Interviewer: The target is a NUDIX hydrolase from Haloarcula: MVSDGETREDVQDRLERLEQVYGAVTVNQTTYEVDDERYRRVATGSGREGAEVHVVVRNEADDVLVREGERGWTVPRGQIAGEETPEAAAKRIVRENVGVNCVIEDIDSAIITGYCNSDDPSAETVYQLVIVFAADVDEPPSTETDQVRWDAEPSVAGVESVR

The starting design is a 72-residue minibinder: GPKILEFKDLLFVIYYDEEEKKYMADIYKKDSSGKFKLQNQMAMYSKERLIKWLKEDYDDPEQIEKLKKLIQ

This is the structural model for those sequences.
Amino acid sequence: MVSDGETREDVQDRLERLEQVYGAVTVNQTTYEVDDERYRRVATGSGREGAEVHVVVRNEADDVLVREGERGWTVPRGQIAGEETPEAAAKRIVRENVGVNCVIEDIDSAIITGYCNSDDPSAETVYQLVIVFAADVDEPPSTETDQVRWDAEPSVAGVESVR
Amino acid sequence: GPKILEFKDLLFVIYYDEEEKKYMADIYKKDSSGKFKLQNQMAMYSKERLIKWLKEDYDDPEQIEKLKKLIQ
């Protein structure tokens, strides 16, 4: 059965639980109007446990590690799985996305992202919590490939990288 | 070019993204050092939808009136 998307209250509850464990975090907000196909993917994919994780991995030059995605270059990202902690998820996601180890420094921010259905304006906005970790690379700096590079002037993770 | 409104501790940057075909609002808030940091972003297919969502998040009547004039 396809689960309903999360409400803003659902996401706020998750954020409060996160802050109980990790302390106060900076919270940003993003609201996207998207087509019905993308709206449904978010609504069915977020589930009750599905916080998304983005990881801003930096090297000694303060460049950010990015990978090629469908809508351009993005930081490593993915979902928390099973019973893993958000920190464990972040490390796994970096390894799966870009093939490197990293050291998690902190939670940089959280993003409450709302998705509005342009094809059905009466549909409720669905929300997703994004946890943004700051991390340092644990490997030598030679990690670039056709799909993975260091970016010296990245936009804000998650939001501006999709443009 | 982008249209800009500074109102109290907020800076609104309004523009059209030709690649995404969306009207954008990037909203910055001034921190204690006086530097503006991105706090909120909206991406909508129409000016009317952008105004609707700005009104959901920002409720100062003077601010909203200035934003409406800026976006029109």

Where do they meet?

Designer: The binder's fourth strand pairs with target Q29, T31 and E33 through backbone hydrogen bonds, with further contacts to target R71, C116, S118 and R163. Every structure and outcome here is a model's prediction, and no binding has been measured.

Interviewer: The first mutant changes binder residues D17N, N40T, A43S and Y45M. N40 rests on target Q29, A43 and Y45 bond to the target strand, and D17 grazes R163. What happens?

Designer: Predicted affinity decreases sharply, and no reliable pose emerges. Losing Y45's ring against target E33, V34 and S118 may contribute.

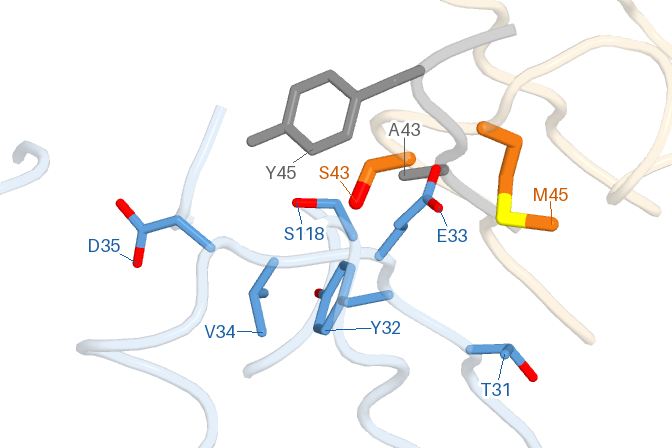
Y45M and A43S on the earlier pose near target T31–D35 and S118, with old side chains gray, new ones orange and target residues blue. These views use one predicted model apiece and draw its polar contacts as dashes; only those that persist from model to model count as bonds in the text.

Interviewer: Back on the starting design, what about D17E, E20D, M44I and R49H? E20 and R49 form salt bridges with target R71 and E33, and M44 lies against T31 and E33.

Designer: Again predicted affinity decreases steeply, leaving no trustworthy pose. Shorter side chains may strain those bridges, but no change is isolated.

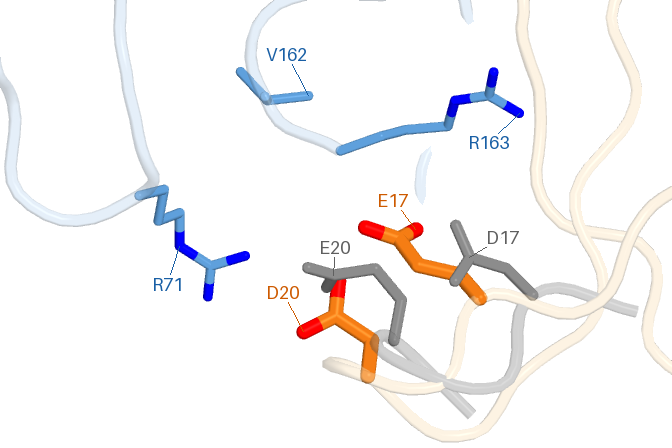
E20D and D17E on the earlier pose, near target R71 and R163.

Interviewer: And Y15W with A43H? Y15 hydrogen-bonds to target R163, and A43 touches Y32.

Designer: Predicted affinity holds about level, so the start stays. W15 loses its partner, while H43 keeps the backbone bonds and Y32 contact. A new hydrogen bond from binder Q41 to target T30 may compensate.

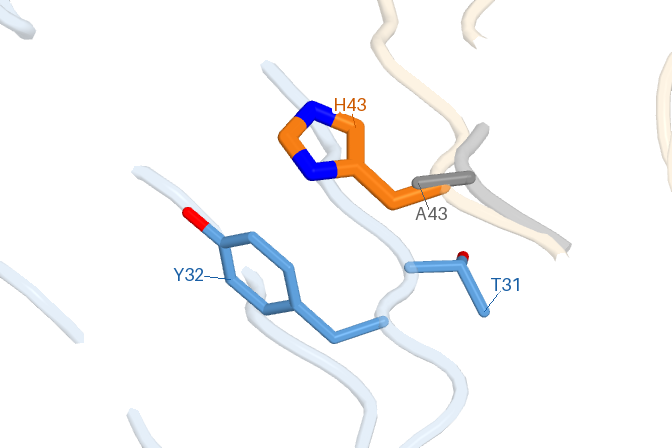
A43H beside target T31 and Y32.

Interviewer: Next come Y15D, M42T, A43Q and W53V. M42 grazes target T31, while W53, on the first helix, covers T31, C116 and T125.

Designer: There is a large decrease in predicted affinity. Without a dependable pose, the cause stays unclear.

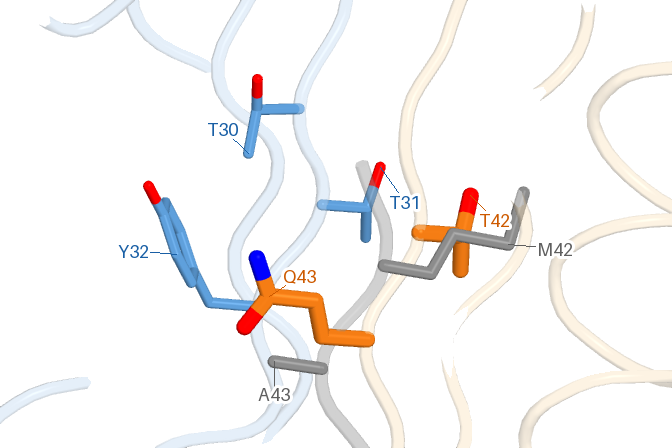
A43Q and M42T near target T30, T31 and Y32.

Interviewer: Q41F and R49F? Q41's backbone pairs with target Q29 and T31, and R49 bridges to E33.

Designer: Predicted affinity decreases greatly, and the model cannot place the binder confidently. Phenyl rings may suit these polar surroundings poorly.

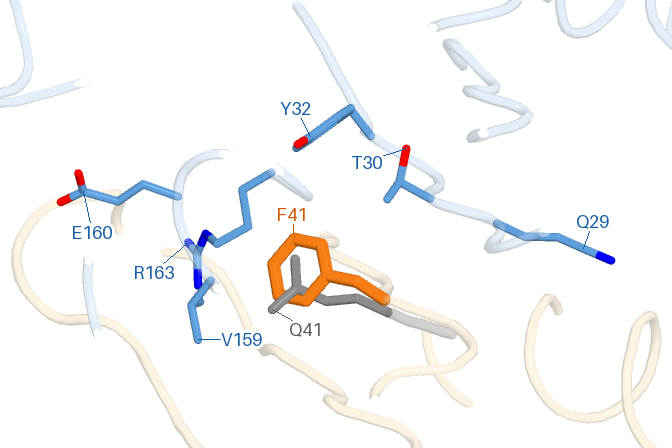
Q41F near target Q29, T30, Y32 and R163.

Interviewer: What of Y15L, K22A, N40G and R49V? The old residues meet target R163, the E33 backbone, Q29 and E33, respectively.

Designer: Predicted affinity decreases heavily, with no credible pose. Stripping several polar groups may be costly, and glycine could loosen the pairing strand.

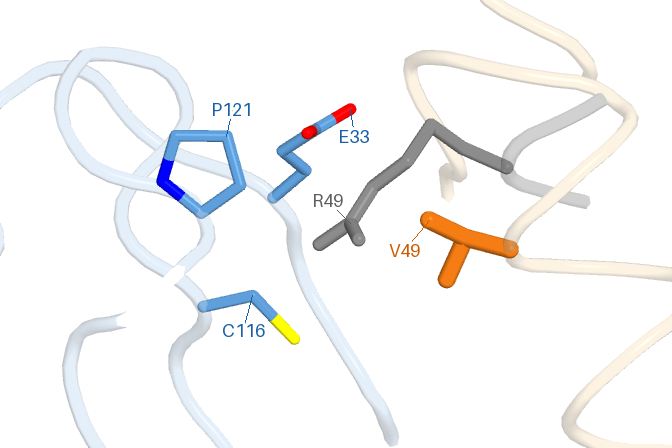
R49V on the earlier pose, near target E33, C116 and P121.

Interviewer: Take Y28M and Q41Y. Binder Y28 has no steady target contact, whereas Q41 is in the strand pairing.

Designer: Predicted affinity decreases. Y41 lies against target T30, Y32 and R163 but loses the backbone bond to Q29, so its bulk may disturb the pairing.

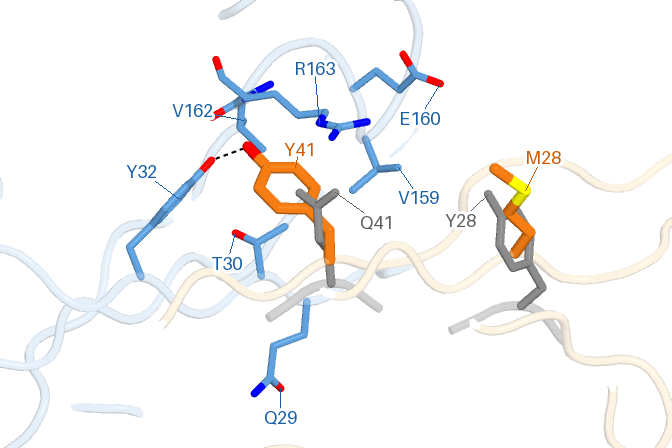
Q41Y and Y28M, with target Q29, T30, Y32 and R163.

Interviewer: How about D26N and W53Q? D26 skims target R163, and W53 covers T31, C116 and T125.

Designer: Predicted affinity increases, making this the running best. N26 has no steady partner, Q53 touches only T31, and binder R49 loses its salt bridge. Those losses don't explain the gain.

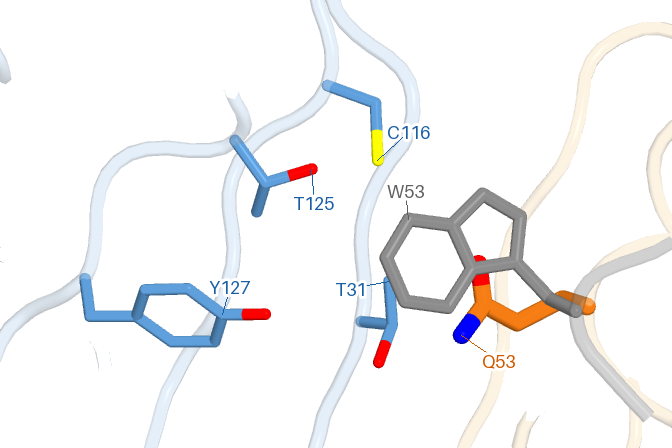
W53Q near target T31, C116, T125 and Y127.

Interviewer: On that background, K22S and M42I? K22 bonds to target E33's backbone, and M42 grazes T31.

Designer: An increase in predicted affinity carries both changes forward. S22 loses the bond, but binder L38 now reaches target V159, and Q41 hydrogen-bonds to Y32. Isoleucine favors strands, so it may steady this edge.

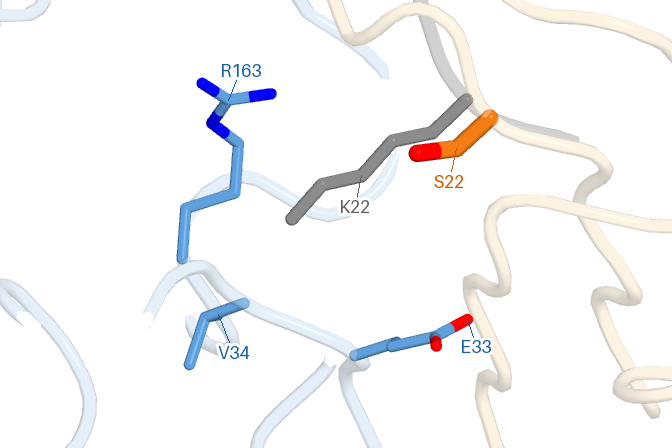
K22S near target E33, V34 and R163.

Interviewer: Then L38F and Y45F? L38 touches target V159, and Y45 bonds to E33 while lying against V34 and S118.

Designer: Predicted affinity decreases. F38 adds contact with target N28, while F45 keeps its packing but loses the bond to E33's backbone. The missing hydroxyl is a plausible cause.

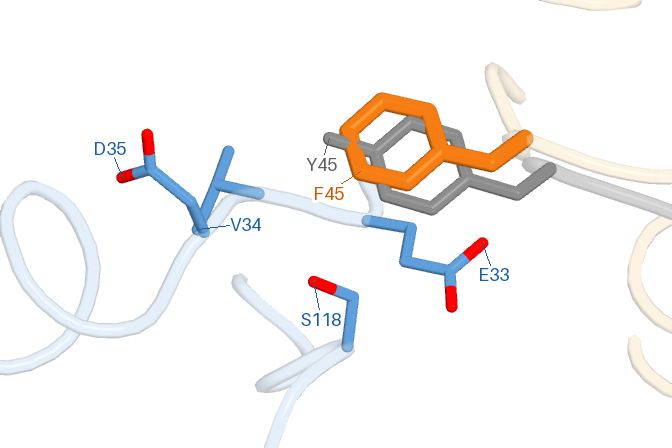
Y45F near target E33, V34, D35 and S118.

Interviewer: A25V, Y28F, K35N and I71L replace binder residues without steady target contacts. What follows?

Designer: Predicted affinity is essentially unchanged, and the running best stands. The replacements also make no steady contact. Binder M44 gains target C116, perhaps offsetting lost contacts with Y32.

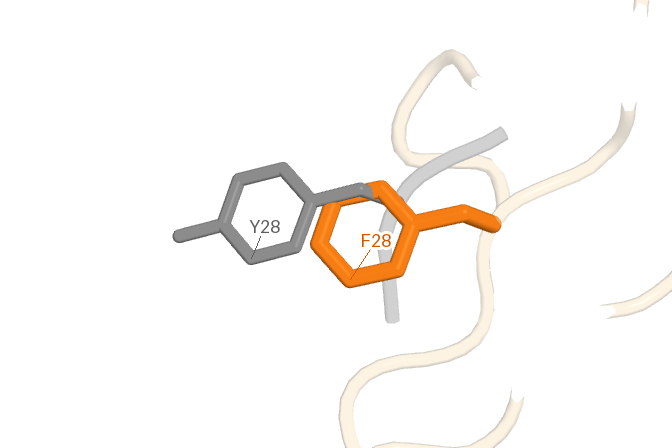
Y28F, with no target residue close enough to draw.

Interviewer: Consider N26F, Q41V, I42Q and A43W. Q41 and A43 pair with the target strand and touch Y32, I42 grazes T31, and N26 has no steady partner.

Designer: The decrease in predicted affinity is large. Backbone pairing survives, but V41 loses target Y32 and V159, and binder L38 also leaves V159. Pairing alone seems insufficient.

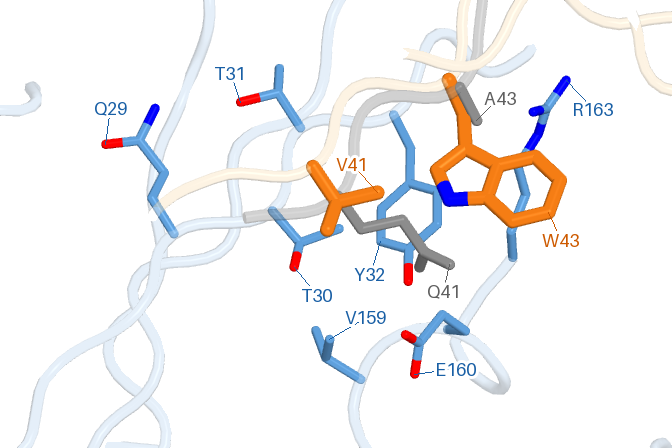
Q41V and A43W near target Q29–Y32 and V159.

Interviewer: E20D and I42K? E20 now bridges to target R71 and R163, and I42 skims T31.

Designer: Predicted affinity decreases, although D20 keeps its bridges and K42 hydrogen-bonds to T31. Binder Y45 loses target V34, and lysine may support the strand less well than isoleucine.

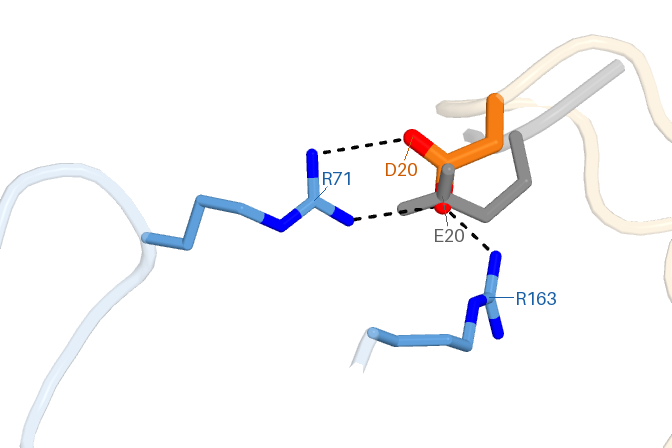
E20D near target R71 and R163.

Interviewer: What about E20Y, Q39H, A43G and R49Q? E20 holds those arginines, Q39 and A43 pair with the target strand, and R49 now only brushes E33 and C116.

Designer: This mutant becomes the running best, as predicted affinity increases. Y20 hydrogen-bonds to target R71 and lies against R163, which binder S22 now bonds. H39 adds a bond to target N28, and G43 keeps its pairing. These contacts may outweigh the lost salt bridges, though the credit cannot be divided.

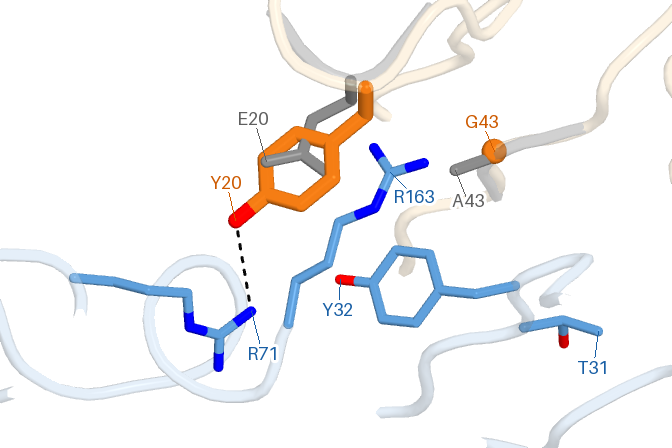
A43G and E20Y, with target T31, Y32, R71 and R163.

Interviewer: From there, I42A and M44Y? I42 grazes target T31, and M44 rests on T31 and E33.

Designer: Predicted affinity decreases dramatically, with no reliable pose. Alanine may weaken the strand, or tyrosine may fit worse than flexible methionine.

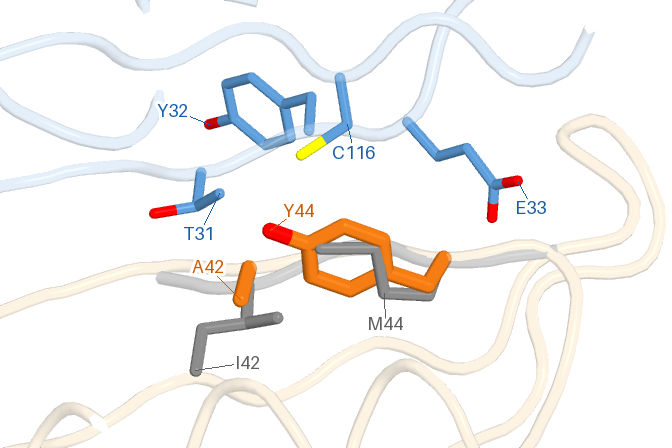
M44Y and I42A on the earlier pose, near target T31–E33 and C116.

Interviewer: And D17E, H39L, N40S and Q41M? D17 skims target R163, while the others hold N28, Q29, T31 and Y32.

Designer: Predicted affinity decreases markedly, and the pose shifts. Positions 39 and 41 lose their pairing, M41 meets target V64 and D151, and E17 sits near the like-charged D151. The polar side chains may have helped keep the strands aligned.

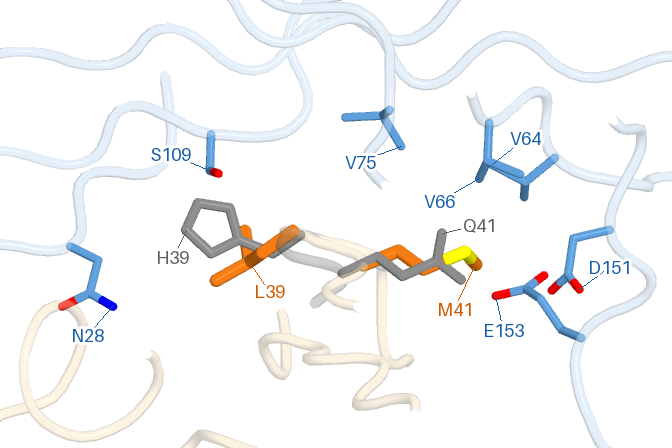
Q41M and H39L, with the old binder on the new pose, near target N28, V64 and D151.

Interviewer: Which design is best overall?

Designer: The one carrying E20Y, K22S, D26N, Q39H, M42I, A43G, R49Q and W53Q. It has a confidently modelled interface and a large increase in predicted affinity over the start: GPKILEFKDLLFVIYYDEEYKSYMANIYKKDSSGKFKLHNQIGMYSKEQLIKQLKEDYDDPEQIEKLKKLIQ

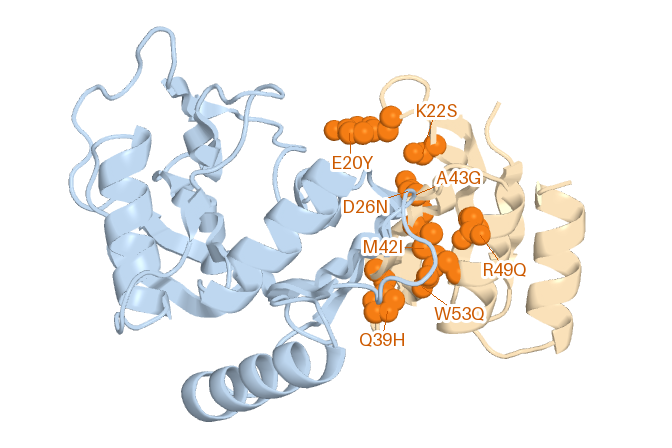
The final complex, with target pale blue, binder pale orange and changed side chains as orange spheres.

Interviewer: What does this target want from a binder?

Designer: The predictions favor a strand whose positions 39, 41 and 43 pair with target Q29, T31 and E33. Along it, they favor polar H39, N40 and Q41 for target N28, Q29 and Y32, strand-forming I42, flexible M44, and Y45 with its hydroxyl at E33. Binder L38 covers target V159, Y20 and S22 engage the arginines, and neutral glutamines suffice at 49 and 53.

They argue against aromatic or hydrophobic replacements at 41 and against altering 40, 44 or 45. Since changes always come in groups, these preferences remain inferences.